# Designing a minibinder for ribosomal protein uL22

The target is bacterial large ribosomal subunit protein uL22.

Target sequence: MEARAVAKYIRMSPQKARLVVDLIRGKRVEDAREILTYSQKRSGEIVGKVLKSAVANATQNPNIDEKILFVKEVLVDQGPSLKRWRARAQGRAASIKKRMSHITVILDEK

Starting binder: PRYELLAENIRDEDDALDFLDSDEFRRLGFDEDPLPMTAENGDRPRLFAVFLRADDGDDYVLVVVDRPLDDMEPGRLYLIPEDDFFELLASQ

The predicted pose of the binder on its target:
Amino acid sequence: MEARAVAKYIRMSPQKARLVVDLIRGKRVEDAREILTYSQKRSGEIVGKVLKSAVANATQNPNIDEKILFVKEVLVDQGPSLKRWRARAQGRAASIKKRMSHITVILDEK
Amino acid sequence: PRYELLAENIRDEDDALDFLDSDEFRRLGFDEDPLPMTAENGDRPRLFAVFLRADDGDDYVLVVVDRPLDDMEPGRLYLIPEDDFFELLASQ
Repeated sequence: MEARAVAKYIRMSPQKARLVVDLIRGKRVEDAREILTYSQKRSGEIVGKVLKSAVANATQNPNIDEKILFVKEVLVDQGPSLKRWRARAQGRAASIKKRMSHITVILDEK
Repeated sequence: PRYELLAENIRDEDDALDFLDSDEFRRLGFDEDPLPMTAENGDRPRLFAVFLRADDGDDYVLVVVDRPLDDMEPGRLYLIPEDDFFELLASQ
């Protein structure tokens, strides 16, 4: 079973975000939380919320215990095409619609 | 109620993000840098969430659901405290 959470339009350079997400790739969720707790940057807080959302989504299944989950993949990119965004946000300087990082955390059972 | 109805006619992620650009949202006075997020267990998101921080340091979540969840209904945008959001998400 695979569960994920995606944070979009994060005001953080992909380079900074990758430094943080690379630390948790492959880790058990418990270990990943500890790593992020010791991160002193805003990116650690943000990635932590993405992880927490993915865990909450996974544990909606009562057969899934957080202790068996691990971070299968973490992705940082500028995201897919924003053509829908241009149509909806044109003429506005909405900060969440600028070129930002998208962070994906994918969990699986080990 | 653990949540507050903020808007109607919010059918999807795009409508929710348009609300974030509205004067109505701006008047609420949240600190900036909303963090939009989706949670998926398959092909489709079950809910769309935007994490917010108020000027007093409290954290909140804007939520749109794709099906009835607790007292929340599709097509509407709700505001709930962040801790309540995670409790609700985990209990489903």

All structures and outcomes here are computed predictions, untested by experiment.

## 1. L35N

What happens when L35, in the binder's second strand, becomes a polar asparagine?

Result: The mutant comes out about level in the prediction. Neither design has a reliable placement on the target, so there are no contacts to compare. The starting binder remains the parent, the design that receives the next mutations.

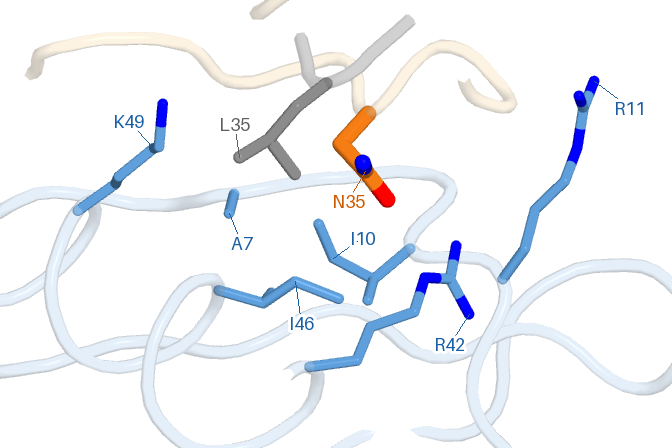
L35N near target I46 and K49, with the old side chain gray, the new one orange and target residues blue. In every panel, a dashed line is a polar contact in that particular model; the text follows the consensus of the predictions, so the two can differ.

## 2. E32N, L35R

How does the binder fare with loop mutation E32N removing a negative charge and L35R adding a positive one?

Result: The pair is computed to be unfavorable and is dropped. With the binding mode still uncertain, contacts cannot explain why.

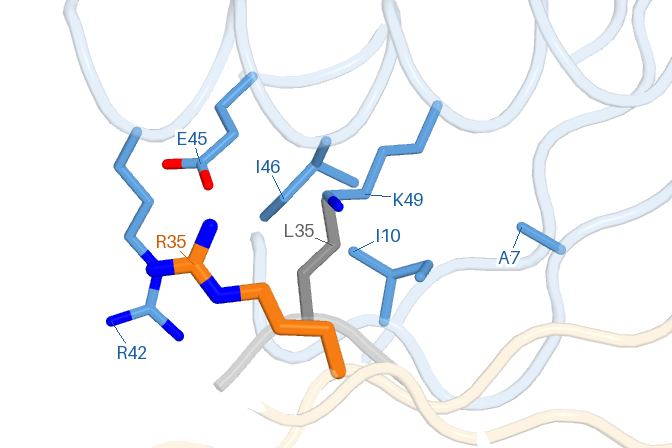
L35R beside target R42, E45, I46 and K49.

## 3. E13D, L35V, M37L, A39F

What follows from shortening an acid in helix 1 (E13D) while exchanging hydrophobic residues along strand 2 (L35V, M37L, A39F)?

Result: This mutant comes out behind in the prediction. No dependable complex emerges to suggest a cause, and the parent stays.

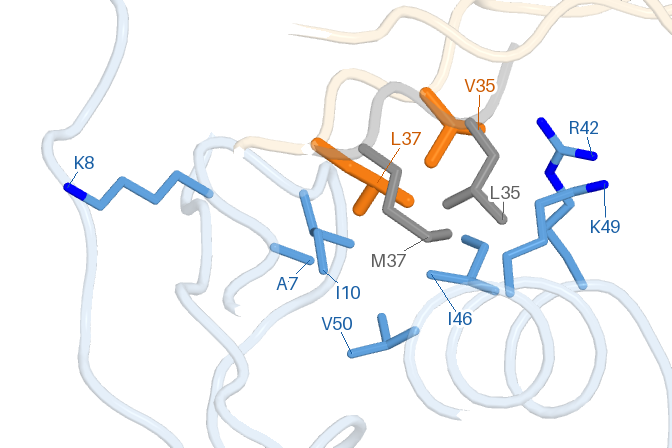
M37L and L35V near target A7, I46, K49 and V50.

## 4. E40A, Q92Y

What if E40A trims an acid from strand 2 and Q92Y makes the final residue aromatic?

Result: The pair is expected to enhance affinity and gives a new parent. A credible complex now appears, with the binder's A40 backbone hydrogen-bonded to the backbone of target R4 and to target N57. Binder Y92 only grazes target Q60. A small, neutral residue at 40 may ease strand pairing, though this mutant cannot separate the two mutations.

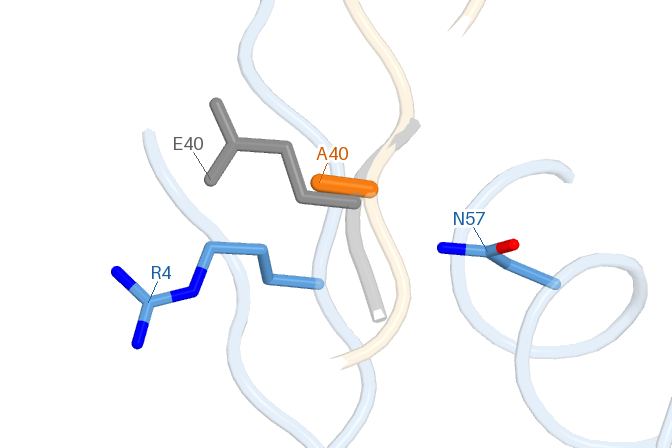
E40A with target R4 and N57.

## 5. A40E, F51N, L89N, A90Y

How does restoring glutamate (A40E) play out alongside F51N in strand 3 and L89N and A90Y in helix 3?

Result: The mutant falls far behind in the prediction and has no reliable placement. In the parent, F51 rests against target K49, L89 against target S53, A56 and N57, and A90 against target A56. The asparagines may sacrifice nonpolar packing, while tyrosine or glutamate may crowd the interface.

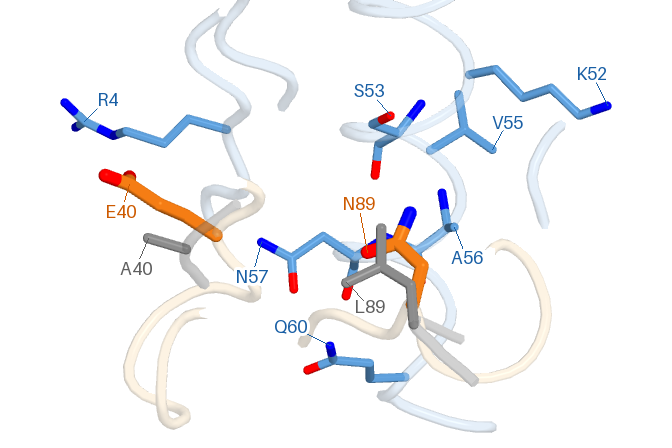
L89N and A40E overlaid on the parent's pose, near target R4, S53, A56 and N57.

## 6. T38A, A39L, N41K, L89I

What comes of T38A, A39L and N41K in strand 2, together with L89I in helix 3?

Result: The set is computed to be favorable, and all four mutations carry forward. Binder L39 lies against target A5, S53 and N57, filling space that alanine hardly reaches. Where N41 makes only glancing contact, the longer K41 meets target M1 and N57 and hydrogen-bonds to target Q60. Binder A38 keeps the backbone bond to target V6, while I89 retains only the contact with target A56.

Elsewhere, binder E32 and R46 gain hydrogen bonds to target R92 and N57, respectively. Binder L35 leaves target I46, and binder D59 loses its salt bridge to target K49. Fuller packing along the strand plausibly outweighs these losses, but no single mutation can take the credit.

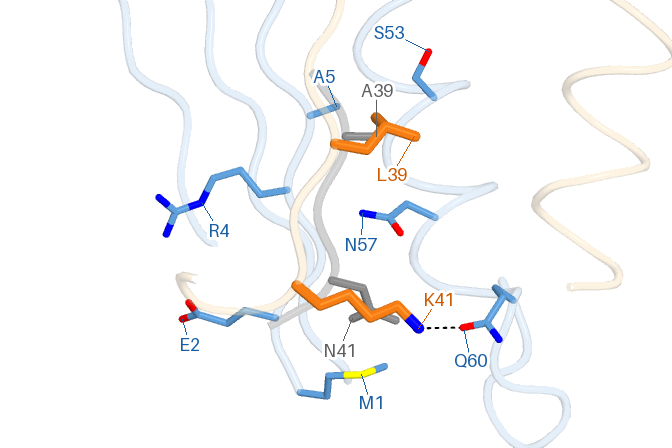
N41K and A39L among target M1, A5, S53, N57 and Q60.

## 7. Y92Q

What does returning the binder's final residue to glutamine do?

Result: Y92Q comes out ahead in the prediction and becomes the parent. A faint contact with target Q60 gives way to a hydrogen bond from the Q92 backbone, and binder M37 gains contact with target V6. The slimmer side chain may let the terminus settle closer.

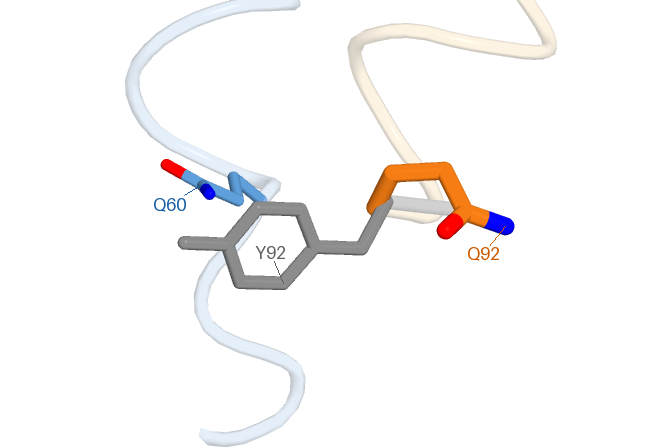
Y92Q beside target Q60.

## 8. E13F, F25E, M37W, A90L

What is the effect of combining M37W in strand 2 with E13F, F25E and A90L, one in each helix?

Result: These mutations are expected to reduce affinity sharply, and the binding mode becomes uncertain. The parent's M37 nestles among target V6, A7, K49, V50 and S53, where tryptophan may be too bulky. E13F also removes a salt bridge to target K8, and A90L enlarges a residue facing target A56. Binder F25 only brushes target R92, though a charge there could disturb the binder's fold.

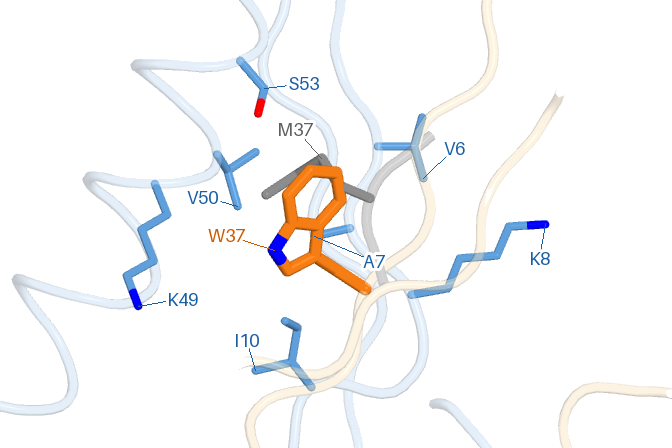
M37W among target V6, A7, K49, V50 and S53.

## 9. P34L, R46A, F51I, I89V

Where does the binder stand with P34L in a loop, R46A and F51I in strand 3, and I89V in helix 3?

Result: It comes out far behind in the prediction, without a trustworthy complex. In the parent, P34, F51 and I89 touch target I96, K49 and A56, respectively, while R46 hydrogen-bonds to target N57. Alanine cannot make that side-chain bond, and the other replacements may loosen the packing.

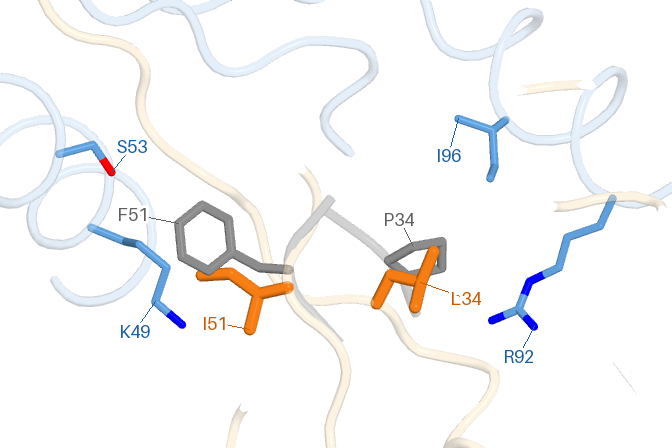
P34L and F51I overlaid on the parent's pose, near target I96 and K49.

## 10. D14Q, F25Y, P34R, L39K

What if helix mutations D14Q and F25Y accompany two new positive charges, P34R and L39K?

Result: The combination is computed to be strongly unfavorable, leaving the placement unresolved. D14Q removes the charge that pairs with target K97, and P34R replaces the ring against target I96. L39K puts a charge where leucine meets target A5, S53 and N57. Repulsion from this basic target may contribute.

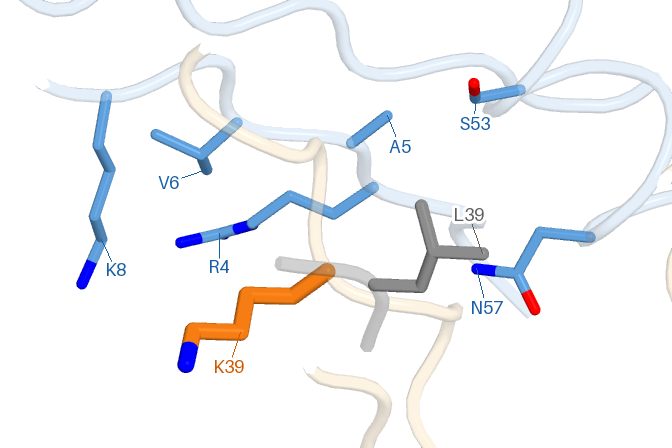
L39K overlaid on the parent's pose, near target A5, S53 and N57.

## 11. E13F

How does E13F in helix 1 fare alone?

Result: It is expected to reduce affinity. Glutamate's packing and salt bridge with target K8 give way to a ring against target Y9, and the binder shifts. Binder D14 loses its salt bridge to target K97, and binder L17 leaves target Y9 and K97. New contacts with target R11, R42 and I46 apparently fail to compensate.

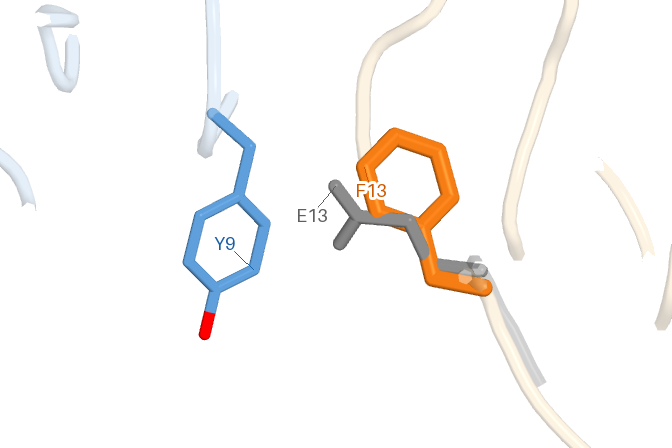
E13F beside target Y9, with the parent overlaid on the new pose.

## 12. F25W, G42L, E82Q, F86L

What happens with F25W in helix 2, G42L just after strand 2, and E82Q and F86L in helix 3?

Result: The prediction puts this mutant far behind, with no convincing binding mode. The parent's G42 pairs its backbone with target E2, perhaps in a conformation that leucine resists. E82Q neutralizes the salt-bridge partner of target K49, and F86L removes the ring lying on target K52 and S53. Any of these could matter.

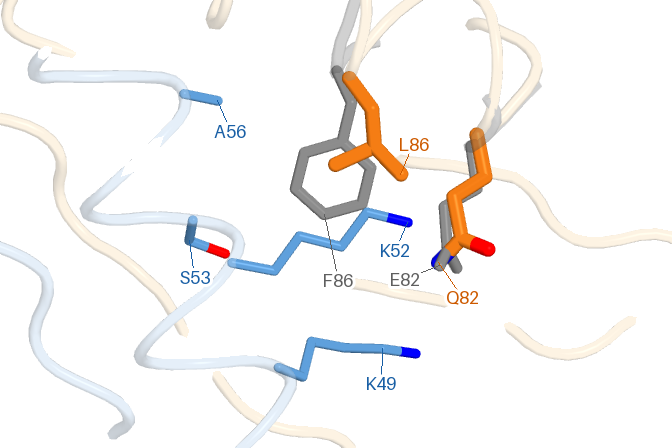
F86L and E82Q overlaid on the parent's pose, near target K49, K52 and S53.

## 13. D14F, F25Y, L39I, A90L

What follows when helix mutations D14F, F25Y and A90L join L39I in strand 2?

Result: A large reduction in affinity is expected, and the complex becomes uncertain. D14F removes the acid facing target K97. Isoleucine's different branching may fit poorly against target A5, S53 and N57, and leucine at 90 may crowd target A56.

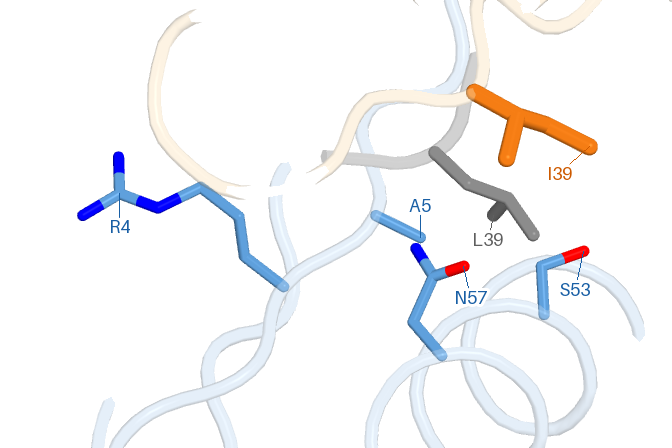
L39I near target A5, S53 and N57.

## 14. P34M

What does a flexible methionine do in place of P34, in the loop before strand 2?

Result: The mutation is computed to be highly unfavorable. Proline rests on target I96, whereas methionine finds no consistent partner. Binder A40 gains packing with target R4, but binder D14, L17 and D21 lose contacts with target K97, Y9 and G91, respectively. Proline's rigidity may help hold both the loop and helix 1 in position.

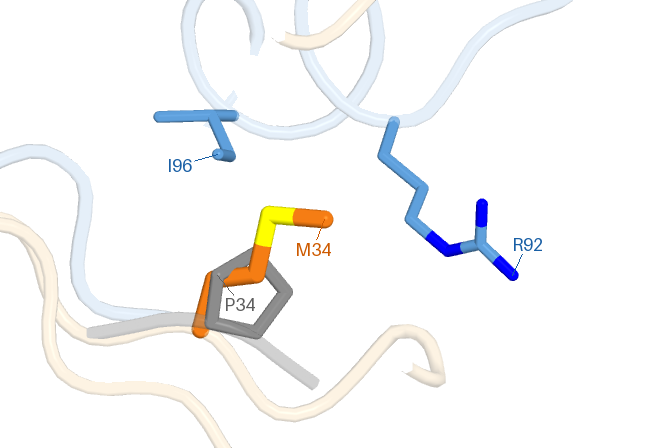
P34M near target R92 and I96.

## 15. L17F, M37R

How does the binder respond to L17F in helix 1 with M37R in strand 2?

Result: It lands far behind in the prediction and cannot be placed reliably. Arginine brings a charge to methionine's largely nonpolar site, which is probably costly. Phenylalanine may also fit less well than leucine against target Y9 and K97.

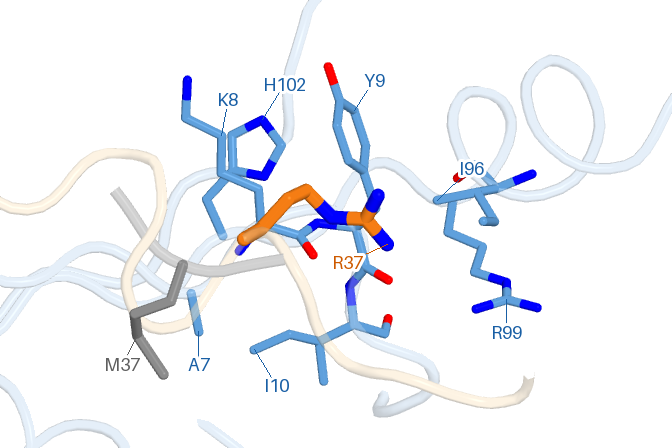
M37R overlaid on the parent's pose, with target A7, K8, Y9 and I10.

## 16. F86W

What if F86 in helix 3 grows into tryptophan?

Result: F86W is expected to reduce affinity greatly. The larger ring keeps target K52 and S53 and adds K49, but the binder moves. Its residues 33 to 35 gain contacts with target R42, while its E13 and D14 lose their salt bridges to target K8 and K97. Extra local packing seems to come at the expense of distant charge pairs.

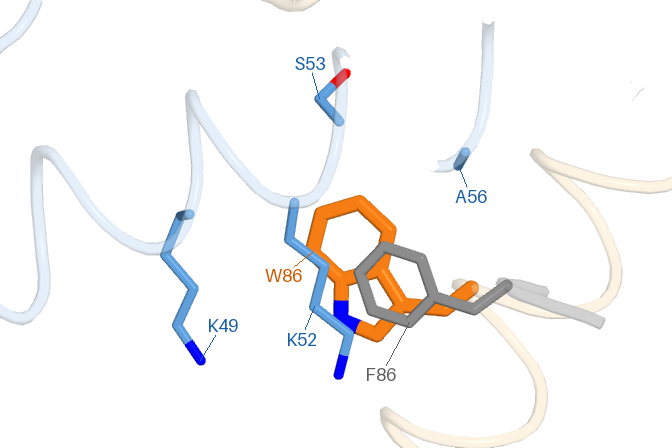
F86W with target K49, K52, S53 and A56.

## 17. M37Q

What happens when M37 becomes glutamine, similar in size but polar?

Result: M37Q is computed to be strongly unfavorable, and no dependable complex remains. An amide is probably hard to bury among target V6, A7, K49, V50 and S53, suggesting that methionine's hydrophobic character matters here.

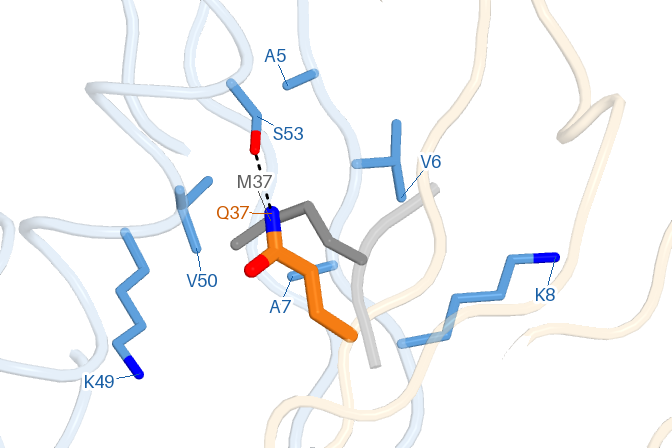
M37Q among target V6, A7, K49, V50 and S53.

## What the predictions favor

The best design is mutant 7, which comes out far ahead of the start in the prediction. It carries T38A, A39L, E40A, N41K and L89I.

Final sequence: PRYELLAENIRDEDDALDFLDSDEFRRLGFDEDPLPMALAKGDRPRLFAVFLRADDGDDYVLVVVDRPLDDMEPGRLYLIPEDDFFELIASQ

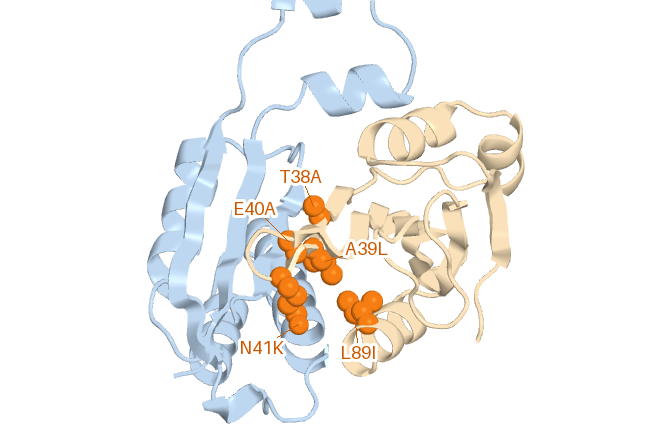
The final complex, with the target pale blue, the binder pale orange and side chains that differ from the start as orange spheres.

The predictions favor a binder strand that pairs with the target's first strand, with the backbones of binder P36, A38, A40 and G42 bonding to target K8, V6, R4 and E2. Position 37 suits a flexible, nonpolar methionine. Alanines at 38 and 40, leucine at 39 and lysine at 41 belong to favorable combinations, although none is tested alone.

Around this strand, binder acids E13, D14, D33 and E82 meet target K8, K97, R11/R99 and K49, respectively. Binder P34 rests on target I96, and binder F86, I89 and A90 supply nonpolar packing along the target's helix at K52, S53 and A56.

Single mutations argue against a polar residue at 37, replacing the proline at 34, enlarging the ring at 86, or trading the acid at 13 for an aromatic. Added bulk at 90 and positive charge at 39 are also suspect, though only from combined mutants.